# Tuning a minibinder against a nucleotidyltransferase domain

The target is a nucleotidyltransferase domain-containing protein from the Terrabacteria group.

Target sequence: MISLIDAKTLNADEIAWLQEVYRTILRHIPHARLILYGSTARGSRTPESDYDLIVLTPQPLPPALRDMVRAEIYDIELTHNLVLSILFLDVAEWERLRCWQHPFWHNVSREGIVIE

Starting binder: GKEEAIKVLKEVIEEIEKKIDEAVEKDEDIKEVIEIEVDGVDEKVSGTVEKDGYKAHISVIKNKVLILLYPSKAGRRRRRRRRRRRRR

The two are predicted to dock like this:
Amino acid sequence: MISLIDAKTLNADEIAWLQEVYRTILRHIPHARLILYGSTARGSRTPESDYDLIVLTPQPLPPALRDMVRAEIYDIELTHNLVLSILFLDVAEWERLRCWQHPFWHNVSREGIVIE
Amino acid sequence: GKEEAIKVLKEVIEEIEKKIDEAVEKDEDIKEVIEIEVDGVDEKVSGTVEKDGYKAHISVIKNKVLILLYPSKAGRRRRRRRRRRRRR
């Protein structure tokens, strides 16, 4: 994975709203991480492509809190005319995928952009 | 060998598709990281499933399978658009 500052596949507008999404997540989930992956991270995005995001949480996320965060992120989607695909994973789930060298973990680790 | 591992993978895919069918019928959003045991194989295989707005990423190693199953944006976006268009 690379940091947002080193990413060359993102324009200034994308960086700005990704940071807005991350700040929204952090207001509700302290120490969460946000990772962009998929076609946009690879630089192979089409106009029809969605932005694929992982929200990595330190603890399992209660459904009520998850739904609240999704609702606030939805407001950002409407404001910027975006479609975001958000996968919530906790650290234990992520670690299990890593220990397995699961193909999903491998692809995200290779192409992912960490938002800060 | 690979032929037996692919057979195991296909059986797992069928079970995941049934699980997706159940979630769609109940109108439930599910996200799961599932580890199951299977008949042992010597090879390592992986596969993906995309069905009805879900994605699954499957890895088979020896006698175990690890599955990441989650709703994809494409399916969720299409369902949301259909509901909004039907409102009067």
């Amino acid at each position: 994975m690379i940091s947002l500052i080193d990413a060359k596949t993102l324009n200034a507008d994308e960086i700005a709203w990704l940071q807005e999404v991350y700040r929204t997540i952090l207001r509700h989930i302290p120490h969460a991480r946000l990772i962009l992956y998929g076609s946009t991270a690879r630089g192979s995005r089409t106009p029809e492509s969605d932005y694929d995001l992982i929200v990595l949480t330190p603890q399992p996320l209660p459904p009520a809190l998850r739904d609240m965060v999704r609702a606030e992120i939805y407001d950002i989607e409407l404001t910027h005319n975006l479609v975001l695909s958000i996968l919530f994973l906790d650290v234990a789930e992520w670690e299990r995928l890593r220990c397995w060298q699961h193909p999903f973990w491998h692809n995200v680790s290779r192409e992912g952009i960490v938002i800060e | 060998g690979k032929e037996e591992a692919i057979k195991v993978l296909k059986e797992v895919i069928e079970e995941i598709e049934k699980k997706i069918d159940e979630a769609v019928e109940k109108d439930e959003d599910i996200k799961e990281v599932i580890e199951i045991e299977v008949d042992g194989v010597d090879e390592k295989v992986s596969g993906t499933v995309e069905k009805d707005g879900y994605k699954a990423h499957i890895s088979v190693i020896k006698n175990k399978v690890l599955i990441l199953l989650y709703p994809s944006k494409a399916g969720r976006r299409r369902r949301r658009r259909r509901r909004r268009r039907r409102r009067r």

Every structure and outcome here is a computed prediction, not a lab measurement.

## 1. H57Y/I61K

The binder's H57 makes a backbone hydrogen bond to the target's H102 and rests against its F104. On the same strand, I61 leans on the target's W100.

With H57Y/I61K, predicted binding comes out stronger than for the starting binder, making this the best design so far. The pose shifts, and Y57 adds the target's P103 to the old contacts. K61 stays on W100, which the binder's S59 and K44 now reach too. A larger ring plausibly covers this nonpolar patch better, though neither swap is tested alone.

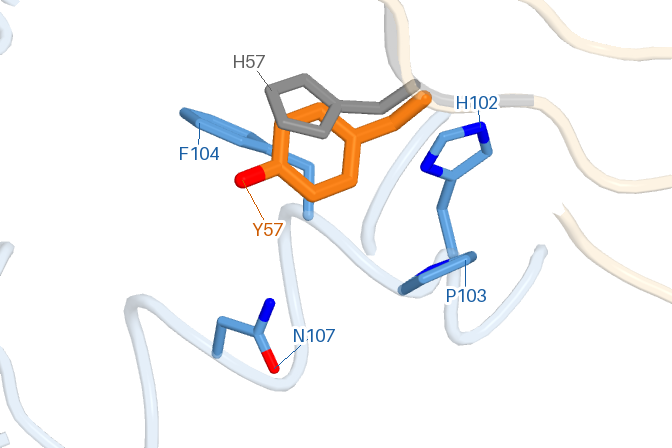
H57Y near the target's H102, P103, F104 and N107, with the old side chain in gray, the new one in orange and target residues in blue. These views use one predicted model apiece and draw its polar contacts as dashes; a bond that most other predictions lack is treated as absent in the text.

## 2. E35V/S46I

The binder's E35 forms a salt bridge with the target's R96 and touches its W100. S46 sits against the target's P103.

This mutant is predicted to underperform the best design so far and is dropped. V35 keeps W100 and I46 keeps P103, but the salt bridge is gone, and the shifted pose takes the binder's Y57 off P103. Removing a charge partner for R96 is one likely cost.

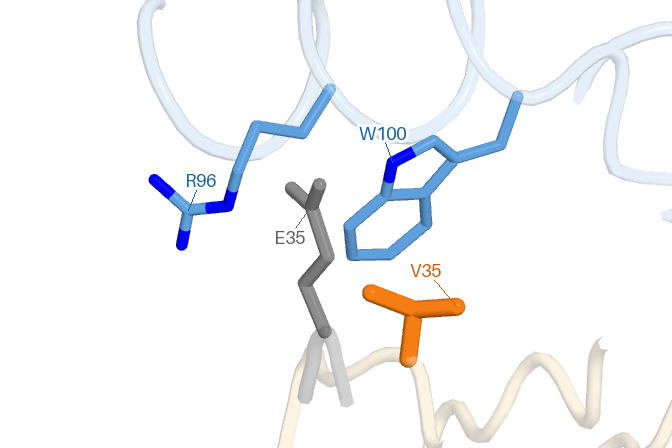
E35V beside the target's R96 and W100.

## 3. K31Q/R83A

The binder's loop residue K31 lies against the target's L87, hydrogen-bonds to the backbone of F88 and pairs with E93. The binder's R83, on its second helix, only grazes the target's Y74 and L78.

Predicted affinity is severely compromised, so both swaps are discarded. Q31 loses just the salt bridge, and A83 has no lasting contact. The pose also moves, separating the binder's Y57 from the target's P103 and the binder's L66 from the target's R96. That wider rearrangement may matter more than either local loss.

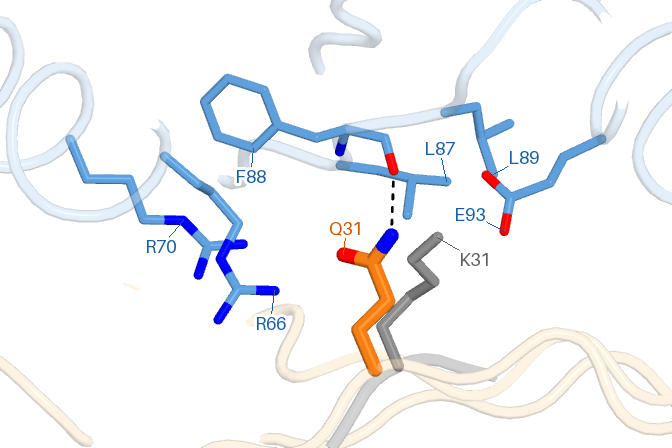
K31Q with the target's R66, R70, L87, F88, L89 and E93.

## 4. V65I/R83H

The binder's V65 brushes the target's W100, and R83 again starts with only a glancing contact.

Computed affinity turns out lower, and the best design so far stands. I65 still only brushes W100, H83 makes no stable contact, and a hydrogen bond to W100's backbone passes from the binder's K44 to its K61. These small changes don't explain the drop, although both mutants lacking R83 fare worse.

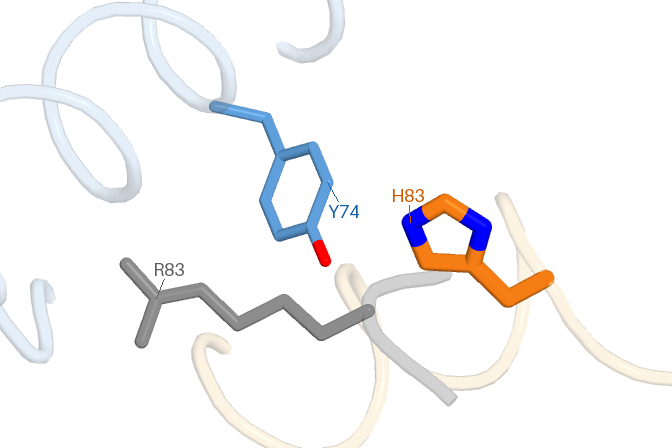
R83H near the target's Y74, with the old binder laid onto the new pose.

## 5. K2L/V33L

The binder's K2, on the first helix, has no regular contact with the target. V33, on the first strand, touches the target's E93.

Introducing K2L/V33L raises predicted affinity, and both swaps carry forward. L33 spans the target's E93, R96 and L97, while L2 makes no lasting contact. The hydrogen bond to W100 again passes from the binder's K44 to K61. Leucine's extra reach along the target helix is the likelier source of the gain, though an indirect effect of L2 is possible.

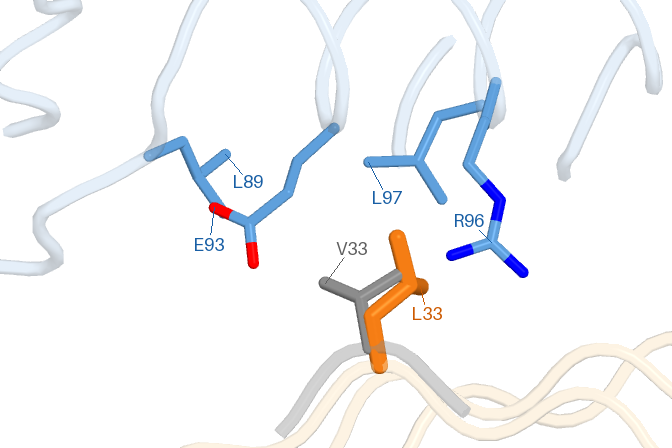
V33L among the target's L89, E93, R96 and L97.

## 6. K31R/I58V

The binder's K31 still engages the target's L87, F88 and E93, while I58 skims its H102.

With K31R/I58V, modelled binding is about equal to that of the best design so far, which stays in place. R31 keeps L87 and the E93 salt bridge but loses the bond to F88. V58 still skims H102, and the binder's Y57 gives up its backbone bond there. Both hydrogen bonds look dispensable in this setting.

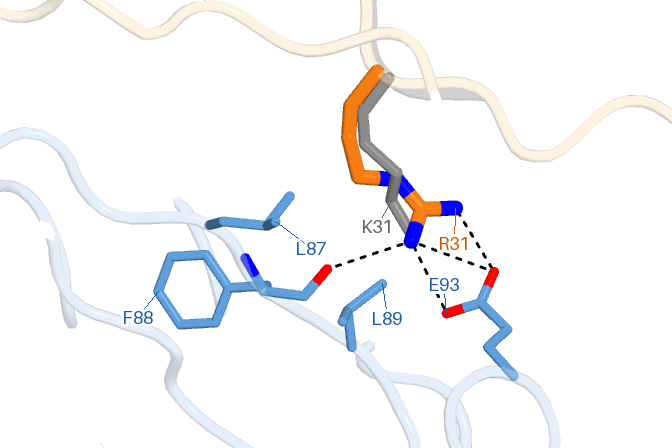
K31R beside the target's L87, F88, L89 and E93.

## 7. A74K/R76Y

The binder's A74 lightly touches the target's D50 and S85. Nearby, R76 has no consistent partner.

The pair matches the best design so far in the prediction and is not kept. K74 reaches the target's V83, while Y76 finds nothing to hold. One added contact at the edge of the site seems to count for little.

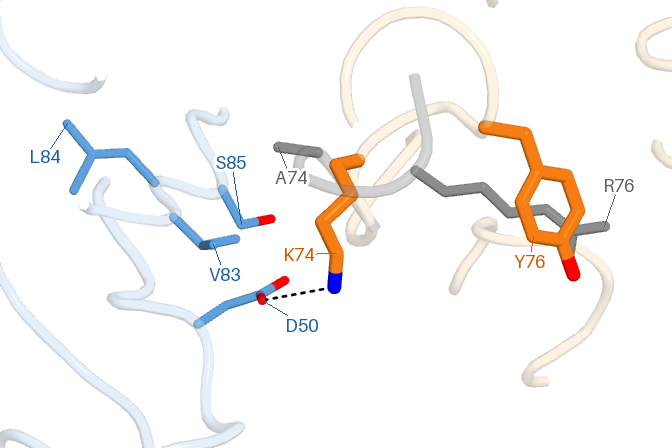
A74K and R76Y near the target's D50, V83, L84 and S85.

## 8. K61R/L68R

The binder's K61 lies along the target's W100 and hydrogen-bonds to its backbone. L68, on the fourth strand, rests on the target's F104.

Expected affinity is badly compromised, and the mutant is rejected. R61 keeps the W100 contact without the hydrogen bond. R68 touches the target's L87, L89 and F104, while the binder's K31 loses its links to F88 and E93. Arginine reaches more residues than leucine did, but placing its charge among nonpolar side chains is probably costly.

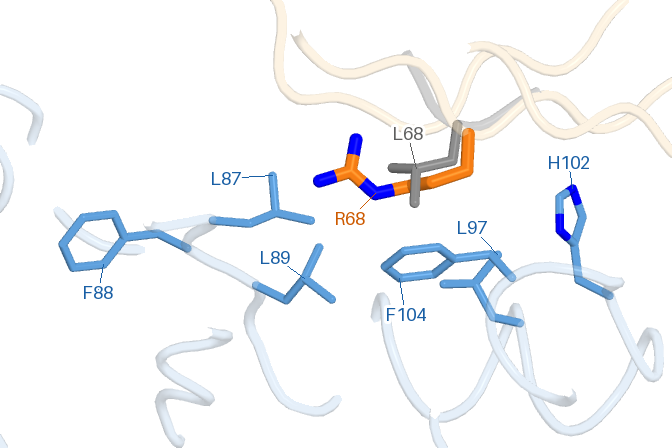
L68R among the target's L87, F88, L89, L97, H102 and F104.

## 9. K61R/R78M

The swap at the binder's K61, next to the target's W100, returns with a different partner. The binder's R78 forms a salt bridge with the target's E77.

Predicted affinity is essentially unchanged, so neither swap is adopted. R61 again touches W100 without the hydrogen bond, and M78 trades the salt bridge for a faint contact with the target's R70. Since K61R is tolerated here, L68R becomes the main suspect in the previous mutant.

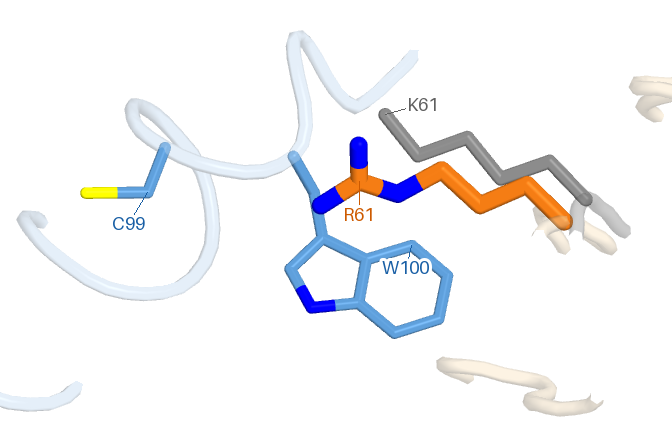
K61R next to the target's C99 and W100.

## 10. D29N/S46G

The binder's D29 just reaches the target's R70, and S46 now only grazes its P103.

Introducing these swaps keeps computed affinity about where it was, and they are set aside. Neither N29 nor G46 holds a contact, which suggests that the original side chains contribute little.

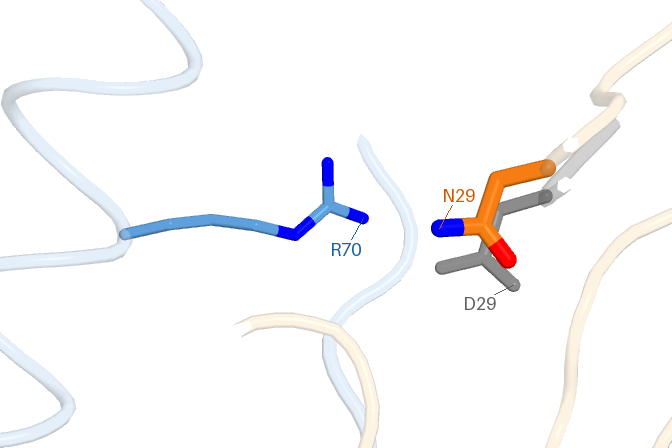
D29N near the target's R70.

## 11. K61E/Y70R

The binder's K61 holds the target's W100 through its side chain and a hydrogen bond. The binder's Y70 bridges the target's L87 and F104.

With K61E/Y70R, predicted binding comes out weaker, leaving the best design so far unchanged. The pose shifts, and E61 hardly meets W100. The binder's new R70 keeps L87 and hydrogen-bonds to the target's Y37 and S85, but loses F104. The polar bonds apparently don't repay the lost packing against two aromatic rings, and either swap could be responsible.

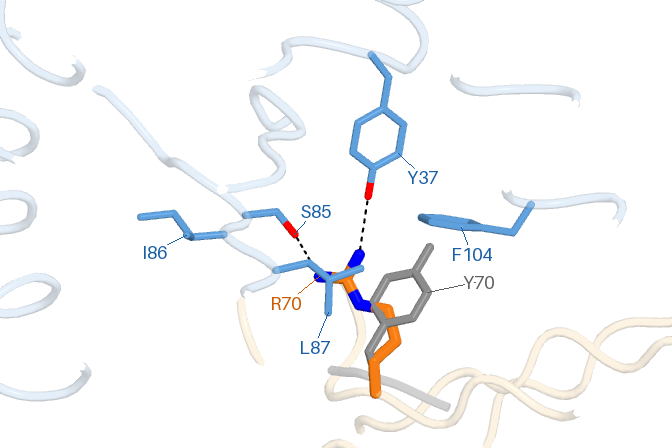
Y70R with the target's Y37, S85, I86, L87 and F104.

## 12. E35D/I58V

The binder's E35 pairs with the target's R96, and I58 sits at the fringe of its H102.

This mutant is predicted to match the best design so far and goes no further. D35 preserves the salt bridge, and V58 stays marginal. The binder's A74 and R77 gain links to the target's D50 and E77, respectively, without evident benefit. Set beside E35V, this suggests that charge matters more than length at position 35.

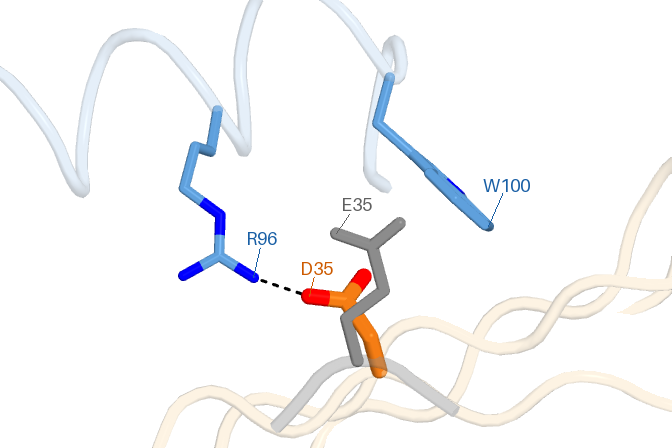
E35D beside the target's R96 and W100.

## 13. K31V/Y70H/R78F

The binder's K31 contacts the target's L87, F88 and E93. Its Y70 covers the target's L87 and F104, and its R78 pairs with the target's E77.

Modelled affinity is heavily compromised, and all three swaps are dropped. V31 and H70 each keep only L87, while F78 lies against the target's R70. Two salt bridges and a hydrogen bond vanish together, so blame is hard to assign. Still, both replacements for the binder's Y70 lose F104, and both appear in weaker mutants.

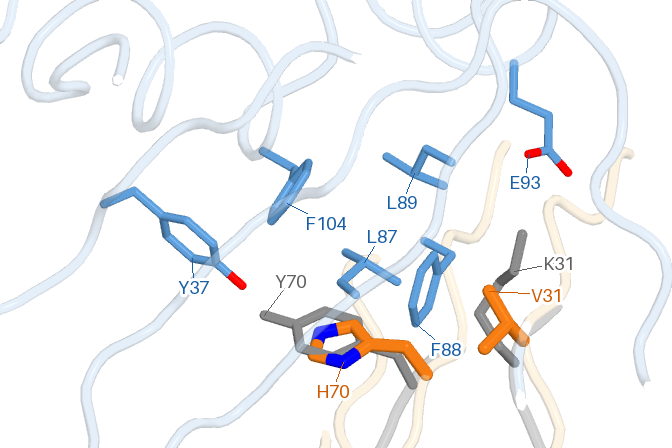
K31V and Y70H with the target's Y37, L87, F88, L89, E93 and F104.

## 14. L33E/R78Y

The binder's L33 lies across the target's E93, R96 and L97, and R78 has its salt bridge to the target's E77.

Predicted affinity turns out far lower, so the mutant is discarded. E33 pairs with R96 but loses L97 and remains beside the negative E93. Y78 has no settled contact. The pose shifts, and the binder's E35 loses its own bridge to R96. Position 33 probably needs nonpolar bulk, though an aromatic residue at 78 has now appeared in two large drops.

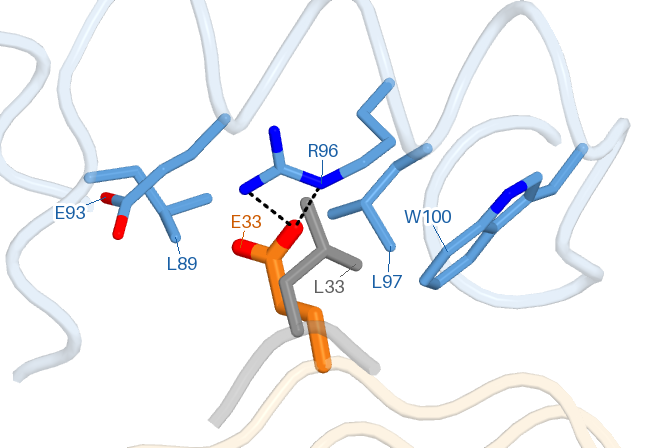
L33E among the target's L89, E93, R96, L97 and W100.

## 15. E17K/R76E/R79A

The binder's E17 is on the first helix, and R76 and R79 are on the arginine-rich second helix. None has a persistent target contact.

Introducing these three swaps raises predicted affinity, and this becomes the best design so far. The new side chains make no lasting contacts either. However, the backbones of the binder's K73 and A74 gain hydrogen bonds to the target's D50, with A74 also bonding to S85, while the binder's Y57 loses its bond to H102. Less crowding of positive charge may help this stretch settle, but that is an inference, and no swap is isolated.

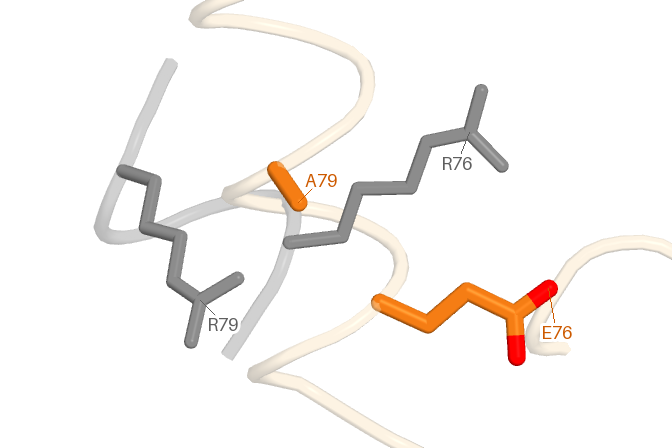
R76E and R79A, with no target residue close enough to draw.

## 16. K31A/S72A

The binder's K31 retains its contacts with the target's L87, F88 and E93. S72, in a loop, brushes the target's S85.

With K31A/S72A, computed binding comes out about equal to that of the best design so far, which is retained. A31 only grazes L87, and A72 still brushes S85. Lysine's contacts are evidently expendable in this design, which cautions against blaming position 31 alone for the drops in mutants 3 and 13.

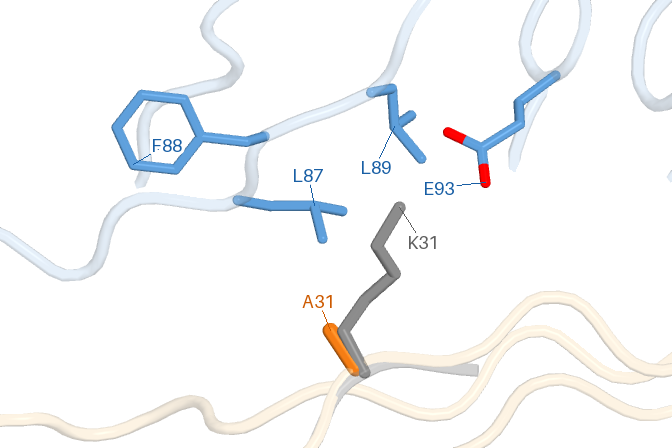
K31A beside the target's L87, F88, L89 and E93.

## 17. K73P/A74V

The binder's K73 and A74 both make backbone hydrogen bonds to the target's D50 and S85, and A74 also nestles against S85.

This mutant is predicted to underperform the best design so far by a wide margin and is not kept. P73 touches the target's V83 and S85, V74 has no stable contact, and the backbone bonds at both positions disappear. Proline lacks an amide hydrogen to donate, and branched valine sits poorly in helices, so either could disrupt this junction.

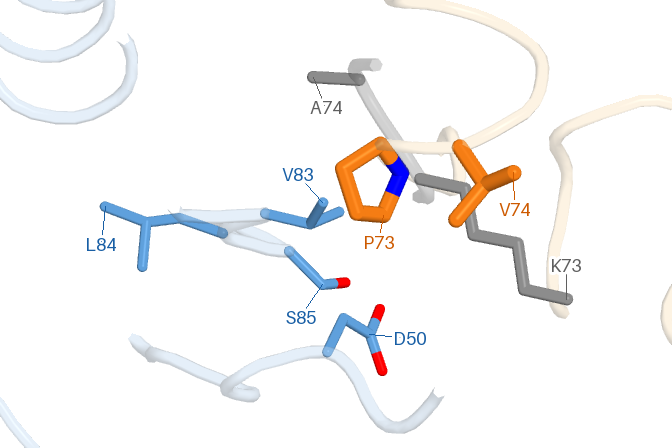
K73P and A74V near the target's D50, V83, L84 and S85, with the old binder laid onto the new pose.

## What this target wants

The best design overall is mutant 15, which carries K2L/E17K/V33L/H57Y/I61K/R76E/R79A. Its interface is modelled with confidence, and its predicted binding is far stronger than the starting binder's.

Final binder: GLEEAIKVLKEVIEEIKKKIDEAVEKDEDIKELIEIEVDGVDEKVSGTVEKDGYKAYISVKKNKVLILLYPSKAGERRARRRRRRRRR

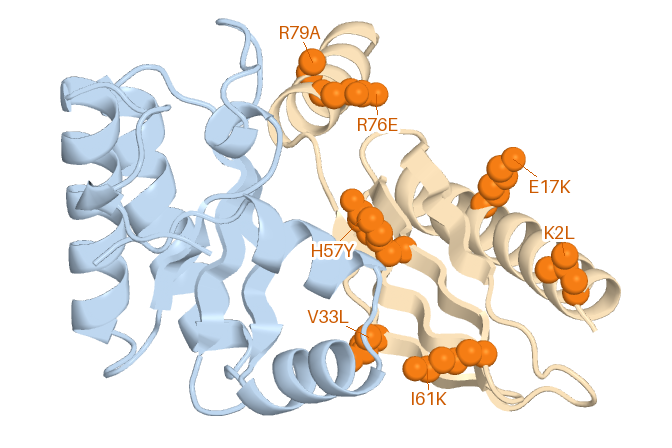
The final complex, with the target in pale blue, the binder in pale orange and side chains that differ from the start as orange spheres.

The predictions favor nonpolar cover for the target's L87, W100, P103 and F104. The binder supplies it with tyrosines at 57 and 70, leucines at 66 and 68, and lysine or arginine at 61, supported by S59 and K64. Along the target's E93, R96 and L97, they favor leucine at binder position 33 and either acidic residue at 35.

They also favor a backbone at binder positions 73 and 74 that can hydrogen-bond to the target's D50 and S85, with fewer arginines just beyond it. Binder positions 29, 31 and 58 look more forgiving.

The clearest things to avoid are charge at binder positions 33 and 68 and the proline–valine pair at 73 and 74. Replacing the binder's Y70 or R83, or placing an acid at 61, valine at 35 or an aromatic at 78, also accompanies weaker predicted binding, though always alongside other swaps.